The target was a DUF1579 domain-containing protein.

Target sequence: MDLYGWLVGSWEMQTVRHLDDGTTEESTGEIHFGWVLEGRAIQDIWIRPKRPAPSTMYGTTLRIFDPGIGGWHIIWSDPLNQDYSRQIGRAEGKDIVQVGEDSRGLKARWRFTEITADSFHWIGEERPSDSDPWQITYEHFARRTGP

Starting antibody Fv, with VH and VL each numbered sequentially: VH: EVQLVESGGGLIQPGGSLRLSCVVSGFNVSSYTISWIRQAPGKGLEWVSVIGYGDRTLYADSVKGRFTISRDSSQNTLYLQMNSLRAEDTAVYYCARLIIFLDAWGQGTLVTVSS VL: DIQMTQSPSPLSASVGDRVTITCQASQDIEISLNWYQQKPGKAPKLLIHDADTLQAGVPSRFSGSGSGTDFTFTISSLQPEDIATYYCQQQYRTRYTFGGGTKVEIK

Here is the predicted structure of the unmutated complex.
């Protein structure tokens, strides 16, 4: 039920984009989580790079629990890039796994791993179909900066 | 407590081989990107190699084809296999987690390549 | 690879002096520039990440600035414990690269 409540507050992150040639491109980020809808949902504001640098991504995620499916609806919106997607989030051991499709129709898996009160490691993967292996696209290494 | 401890350095002749070890505690060696960084005596820092998610590896051009980075989760240890050593490989070798919020370095191990 | 050019090297100053070190990247690296301190016989220690953000526990006399290709590291009032070699490092793209270092000495 309260799968995401530990995220409430502010975070800084190192963002790692995995390129096709095996190299990485890195940037900064910040993300701010809060309860909305009188505690019925958690929302984030995700900004990349970290301010005051000019943003190349500025979006929001709404996460809403649905007892009918035993999971969380996840709705990502980034108007800077016109990037919109939907996922379903659930616990997997100590991790959180969020699965759906990206705006291009590729299968996407977003995981919160290595979770502590003040840190997490986020891993983004994609695949063309259920029969293809997951390929990493992004990682975020996060540290809490405020309540 | 996060700790990285390098070992395996020593004196070796040109053309020889050494394997460096970095024993990690306080985190799982396979959960994070970890690099080897070297510093020749009296010189600056030079990035050598990295192993990351899914055991993806990259190497500096100066060592590519001669050095191999690897890790073993069961021993929580990072390795650097160094083959065909040259005099210019003489340096203190550090293992480091170069993740800004989790930056951590070992104390280094000296490799001397000399006739 | 992204080349990092650091100056001056070396640098001598008196206790209490303002010390300024510059670093120039061979291409635009946004703000992905770190500053390390290395004391003799020790591993490097990260002081500043993302050009201007101090690591926890780093004294406020240390500061950084810049974006794009030109970056500056400043010690506002040099203390005896600040004798070290300082390195800039780009973390914009693997393969990470370091500046040549600036050895700071007390006159």
């Amino acid at each position: 039920m309260d799968l995401y409540g530990w995220l409430v507050g502010s975070w800084e992150m190192q963002t790692v984009r995995h390129l096709d040639d095996g190299t990485t491109e890195e940037s900064t980020g910040e993300i701010h989580f809060g309860w909305v809808l009188e505690g019925r949902a958690i929302q984030d504001i995700w900004i990349r790079p970290k301010r005051p640098a000019p943003s190349t991504m500025y979006g929001t995620t709404l996460r809403i629990f649905d007892p009918g499916i035993g999971g969380w609806h996840i709705i990502w919106s980034d108007p800077l890039n016109q990037d919109y997607s939907r996922q379903i989030g659930r616990a997997e051991g100590k991790d959180i796994v969020q699965v759906g499709e990206d705006s291009r129709g590729l299968k996407a898996r977003w995981r919160f791993t290595e979770i502590t009160a003040d840190s997490f490691h986020w891993i983004g993967e994609e695949r063309p179909s259920d029969s293809d292996p997951w390929q990493i696209t992004y990682e975020h290494f996060a540290r809490r900066t405020g309540p | 407590e996060v700790q990285l401890v390098e070992s395996g350095g020593g004196l070796i002749q040109p053309g020889g081989s050494l394997r460096l070890s970095c024993v990690v505690s306080g985190f799982n060696v396979s959960s994070y990107t970890i690099s080897w960084i070297r510093q020749a005596p009296g010189k600056g820092l030079e990035w050598v190699s990295v192993i990351g998610y899914g055991d993806r590896t990259l190497y500096a051009d100066s060592v590519k084809g001669r050095f191999t980075i690897s890790r073993d989760s069961s021993q929580n240890t990072l390795y650097l296999q160094m083959n065909s050593l040259r005099a210019e490989d003489t340096a203190v070798y550090y293992c480091a987690r170069l993740i800004i919020f989790l930056d951590a370095w070992g104390q280094g191990t000296l490799v001397t390549v000399s006739s | 690879d992204i080349q990092m050019t650091q100056s001056p090297s070396p640098l001598s100053a008196s206790v209490g002096d303002r010390v300024t070190i510059t670093c120039q990247a061979s291409q635009d690296i946004e703000i992905s520039l770190n500053w390390y301190q290395q004391k003799p016989g020790k591993a490097p220690k990260l002081l500043i990440h993302d050009a201007d953000t101090l690591q926890a526990g780093v004294p406020s006399r240390f500061s950084g600035s810049g974006s794009g290709t030109d970056f500056t590291f400043t010690i506002s009032s040099l203390q005896p414990e600040d004798i070290a070699t300082y390195y800039c490092q780009q973390q914009y793209r693997t393969r990470y690269t370091f500046g040549g270092g600036t050895k700071v000495e007390i006159k």

No binding was measured; every structure and outcome described here was predicted.

Round 1 combined VH I99T with VL H49D and R93W. As a result, predicted affinity fell sharply. VH I99 had rested against target F141, VL R93 had formed a salt bridge with target E25, and the framework residue VL H49 had only grazed the target. The variant could not be placed reliably. Losing a hydrophobic contact or a charge pair may have hurt, but the effects were not separated.

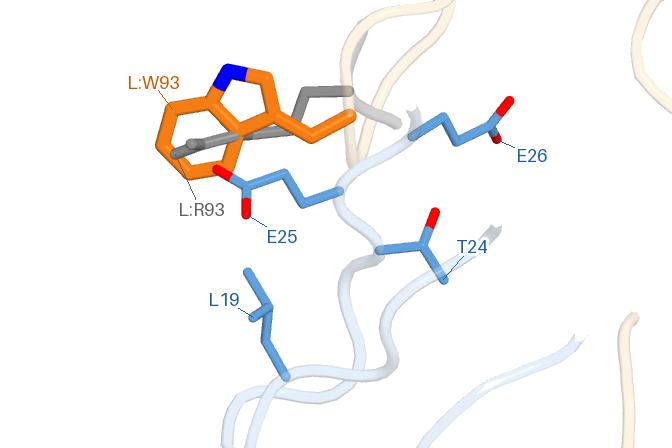
VL R93W, laid onto the earlier design's pose near target L19, T24, E25 and E26, with the old side chain gray, the new one orange and target residues blue. Here and below, any dashes link polar atoms that lie close in one sampled model; the description keeps to bonds found in a majority of the models.

Round 2 tested VL Y92V alone, and binding was predicted to be far weaker than in the starting design. This CDR-L3 tyrosine had shared a backbone-to-backbone hydrogen bond with target E26. Valine could in principle make the same bond, so the contacts did not explain why no dependable complex emerged.

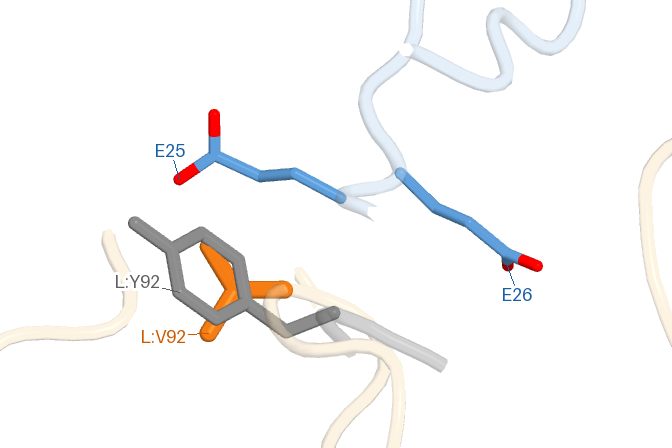
VL Y92V beside target E25 and E26.

In round 3, the computed verdict on VH R56T, L98I and I99L was greatly reduced binding. VH R56, in CDR-H2, had hydrogen-bonded to target H18 and the backbone of target L19. In CDR-H3, L98 had skimmed target Q14 and I99 had touched target F141. Threonine may have lacked arginine's reach, but the binding mode was too uncertain to tell.

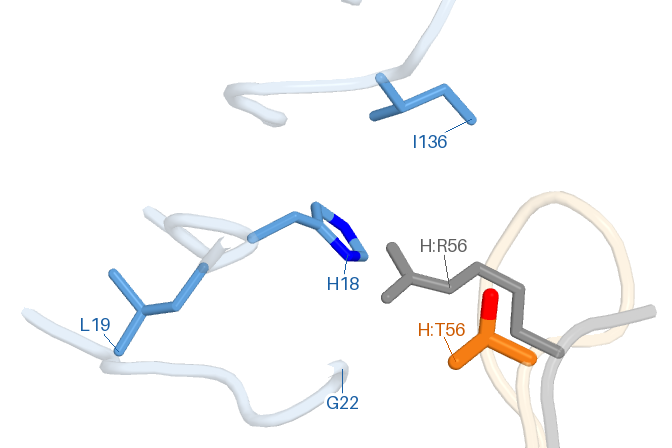
VH R56T among target H18, L19, G22 and I136.

When VH Y53F and I99L were modeled with VL I31D and Q91N in round 4, the complex was strongly destabilized, leaving no trustworthy geometry. VH Y53 had hydrogen-bonded to target R111 and E125 through a hydroxyl that phenylalanine lacks. VL I31D put a charge where a hydrophobic side chain had met target T28. Either could have contributed.

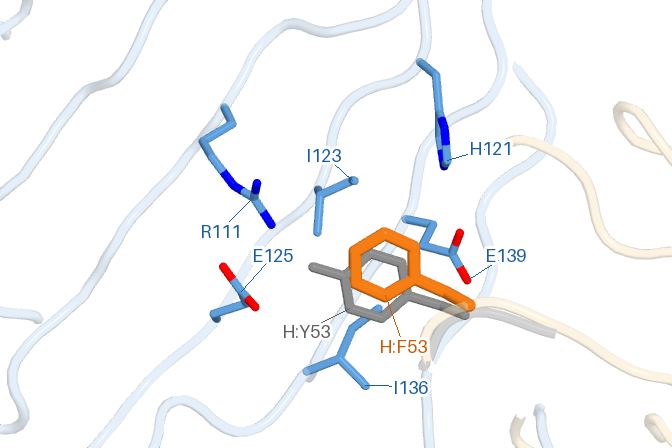
VH Y53F, laid onto the earlier design's pose near target R111, I123, E125 and I136.

Round 5 introduced VH S31N, Y32W and T33H with VL T94S, a set that likely favored complex formation, according to the prediction. In CDR-H1, T33 had made no lasting contact, whereas the longer histidine reached target E139, packing against it and forming a hydrogen bond. VH N31 kept the bond to target E114 but lost a backbone bond to target H121, and VH W32 still covered target F141. VL S94 retained the bonds to the backbone of target T24, while VH R56 lost its bond to target H18. The histidine was a plausible, though unproven, source of the gain. All four substitutions were carried forward.

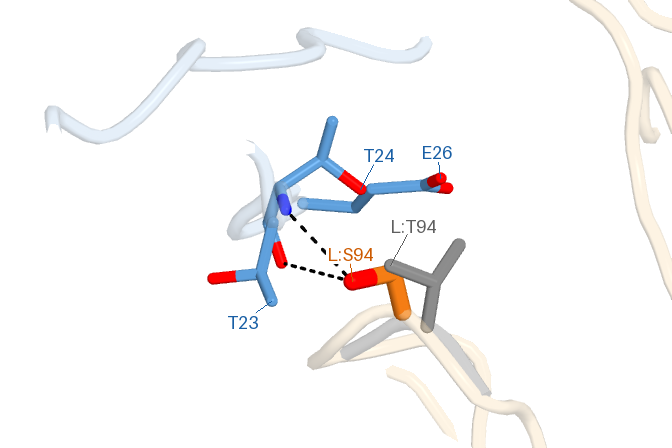
VL T94S beside target T23, T24 and E26.

With VL S94L in round 6, the modeled binder appeared to hold the target far less tightly than the best design so far. Serine had sat close against a target strand, bonded to the backbone of T24. Leucine has no hydroxyl and may have been too bulky there, although no reliable structure was available to confirm this.

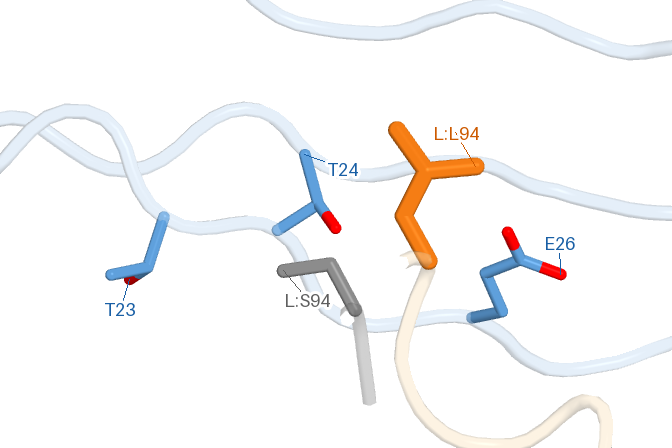
VL S94L beside target T23, T24 and E26.

Round 7 made the substitution VH L102F, and predicted affinity rose as a result. Leucine at this CDR-H3 position had not steadily engaged the target, but phenylalanine lay against target S119, F141, A142 and R143. The larger, flat ring probably covered surface that leucine could not reach. Elsewhere, VL S94 gained a hydrogen bond to target T24, and VL D50 packed against target K50 and no longer sat near the like-charged target E12. The substitution was kept.

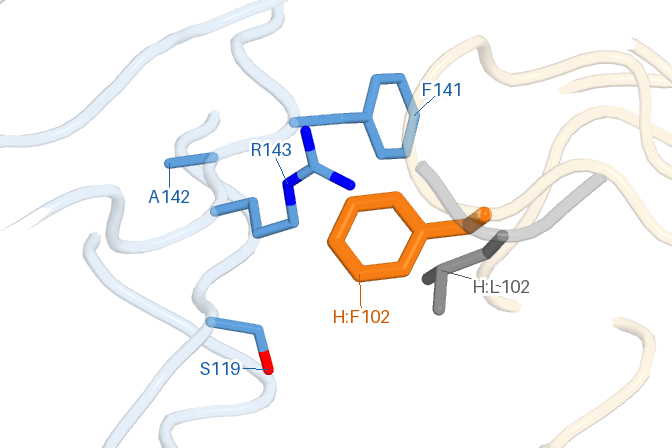
VH L102F with target S119, F141, A142 and R143.

For VL S94D in round 8, the prediction was much weaker binding than in the best design so far. Serine had hydrogen-bonded to target T24, whereas the aspartate variant found no convincing placement. A carboxylate cannot donate a hydrogen bond as a hydroxyl does, and nearby target E25 and E26 may have repelled it.

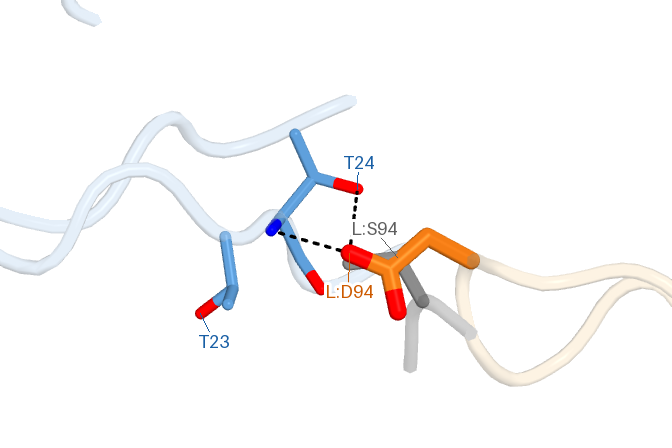
VL S94D beside target T23 and T24.

In round 9, the verdict on VH I99L and F101L with VL Q91N was improved predicted binding. VH L99 preserved the packing against target Q14 and F141. VH L101 still touched target E12, M13 and Q14, reached T28, and made backbone hydrogen bonds to target Q14 and R143, suggesting that a smaller side chain let the loop settle against the strands. VL N91 gave up glutamine's bond to target E26, and VL D50 lost its salt bridge to target K50. All three substitutions were carried forward. Two had appeared in earlier losing combinations, a reminder that a poor set need not condemn each member.

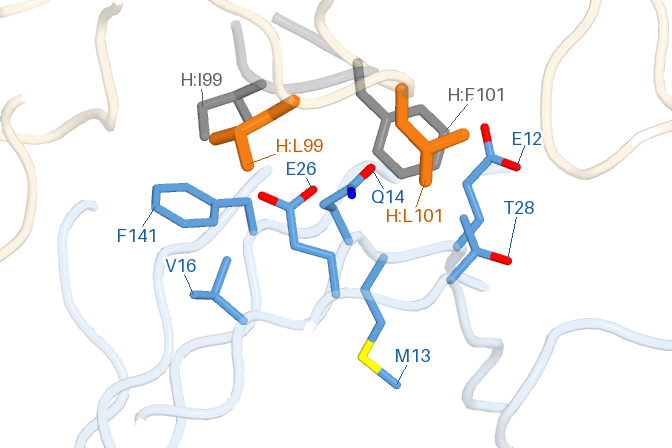
VH F101L and I99L among target E12, M13, Q14, T28 and F141.

When round 10 modeled VH H33Y, R56K and L101F with VL N91Q, the complex was greatly destabilized. VH F101 lacked leucine's backbone bonds to target Q14 and R143, and VH L99 lost contact with Q14. VH K56 remained peripheral. VH Y33 bonded to target H18 and E139, and VL Q91 regained target E26, but these additions apparently could not offset the losses in CDR-H3.

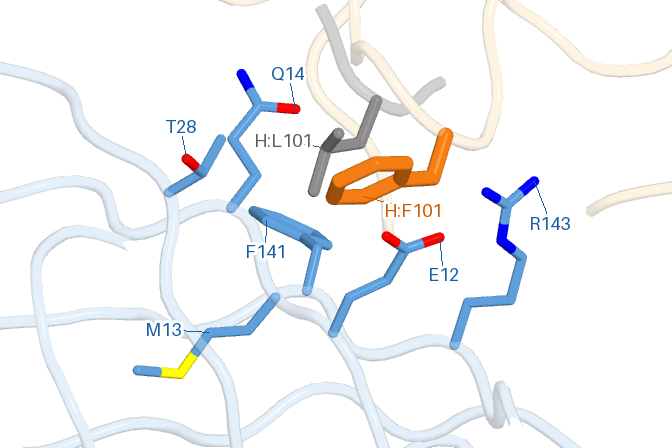
VH L101F among target E12, M13, Q14, T28 and R143.

Round 11 tested VH Y53D, which was predicted to strongly disfavor complex formation. Tyrosine had bonded to target R111 and E125 while lying across I123, I136 and E139. Aspartate lost both bonds and the I123 contact, and placed a negative charge beside target E139. The backbone bonds from VH I100 and L101 to target Q14 also disappeared, suggesting that the disturbance spread to CDR-H3.

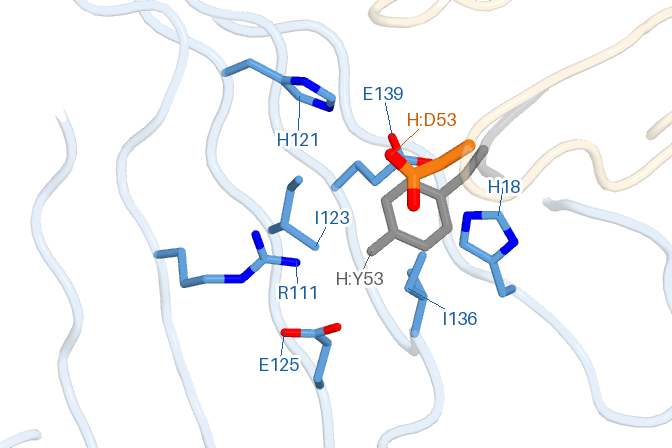
VH Y53D among target R111, I123, E125, I136 and E139.

With VH R56K and L101N and VL Y96D in round 12, the binder appeared to bind far less tightly in the model. VH N101 hydrogen-bonded to target E12 but surrendered leucine's broad packing and its backbone bond to target Q14. VL Y96 had packed against and bonded to target E26; aspartate instead confronted it with a like charge. Both changes were plausible causes, while VH K56 again hardly reached the target.

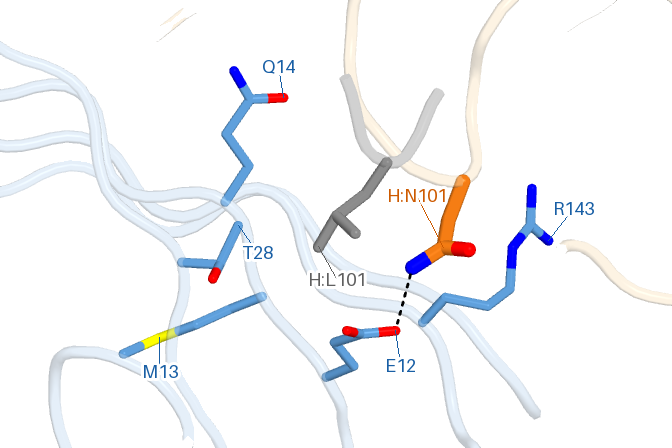
VH L101N among target E12, M13, Q14, T28 and R143.

Round 13 combined VH Y53R and L58T with VL N91R and Y96N. As a result, computed affinity dropped steeply. VH R53 still lay against target I123 and I136 but lacked tyrosine's hydrogen bonds. VH T58 lost hold of target T23, VL N96 only brushed target E26, and VH L101 lost its contacts with target Q14 and T28. A new salt bridge from VL R91 to target E26 did not rescue the set.

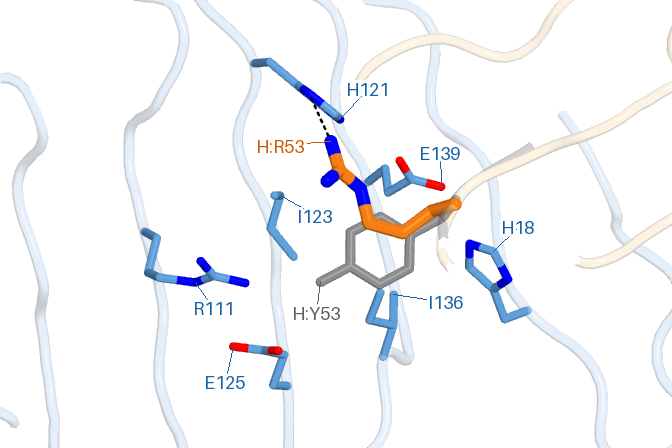
VH Y53R among target R111, I123, E125 and I136.

Round 14 tested VH R56A and L58F with VL Y92I and S94T, and the prediction was weaker binding than in the best design so far. VH A56 gave up only marginal contacts, VH F58 touched target G22 as well as T23, VL I92 made a backbone bond to target E26, and VL T94 held target T24. These local contacts did not explain the decline. It may have arisen elsewhere, since VH Y53 lost its bond to target E125 and VH L101 disengaged from target Q14.

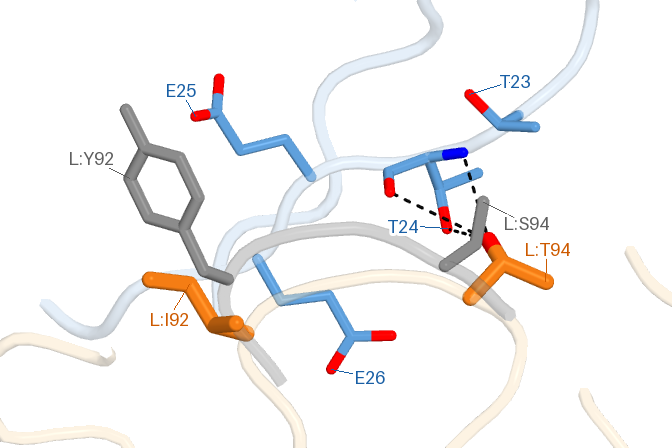
VL S94T and Y92I beside target T23, T24, E25 and E26.

The best design overall came from round 9 and was predicted to bind far better than the start, with a confidently modeled interface. It carried VH S31N, Y32W, T33H, I99L, F101L and L102F, together with VL Q91N and T94S.

Final sequence: VH: EVQLVESGGGLIQPGGSLRLSCVVSGFNVSNWHISWIRQAPGKGLEWVSVIGYGDRTLYADSVKGRFTISRDSSQNTLYLQMNSLRAEDTAVYYCARLLILFDAWGQGTLVTVSS VL: DIQMTQSPSPLSASVGDRVTITCQASQDIEISLNWYQQKPGKAPKLLIHDADTLQAGVPSRFSGSGSGTDFTFTISSLQPEDIATYYCQQNYRSRYTFGGGTKVEIK

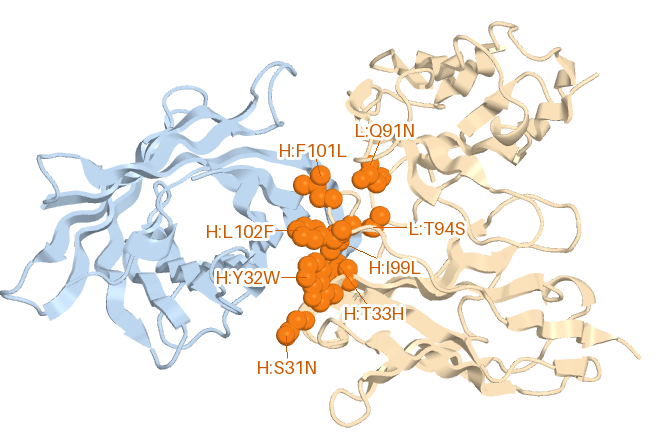
The final complex, with the target pale blue, the binder pale orange and side chains that differ from the start as orange spheres.

The predictions favored a binder that combined hydrophobic packing with backbone hydrogen bonds along the target's strands. In VH, this meant leucines at 99 and 101, backbone bonds from 100 and 101 to target Q14, and aromatic rings at 32 and 102 against target F141. Polar contacts came from VH N31 to target E114, VH H33 to target E139, and VH Y53, whose ring packed while its hydroxyl engaged target R111 and E125. In VL, the favored arrangement was arginine at 93 against target E25, a small hydroxyl-bearing residue at 94 against target T24, and tyrosine at 96 against target E26. The predictions disfavored aspartate near the target's glutamates, bulk at VL 94, replacement of VH Y53, and combinations that gained contacts elsewhere while loosening the hold of CDR-H3 on target Q14.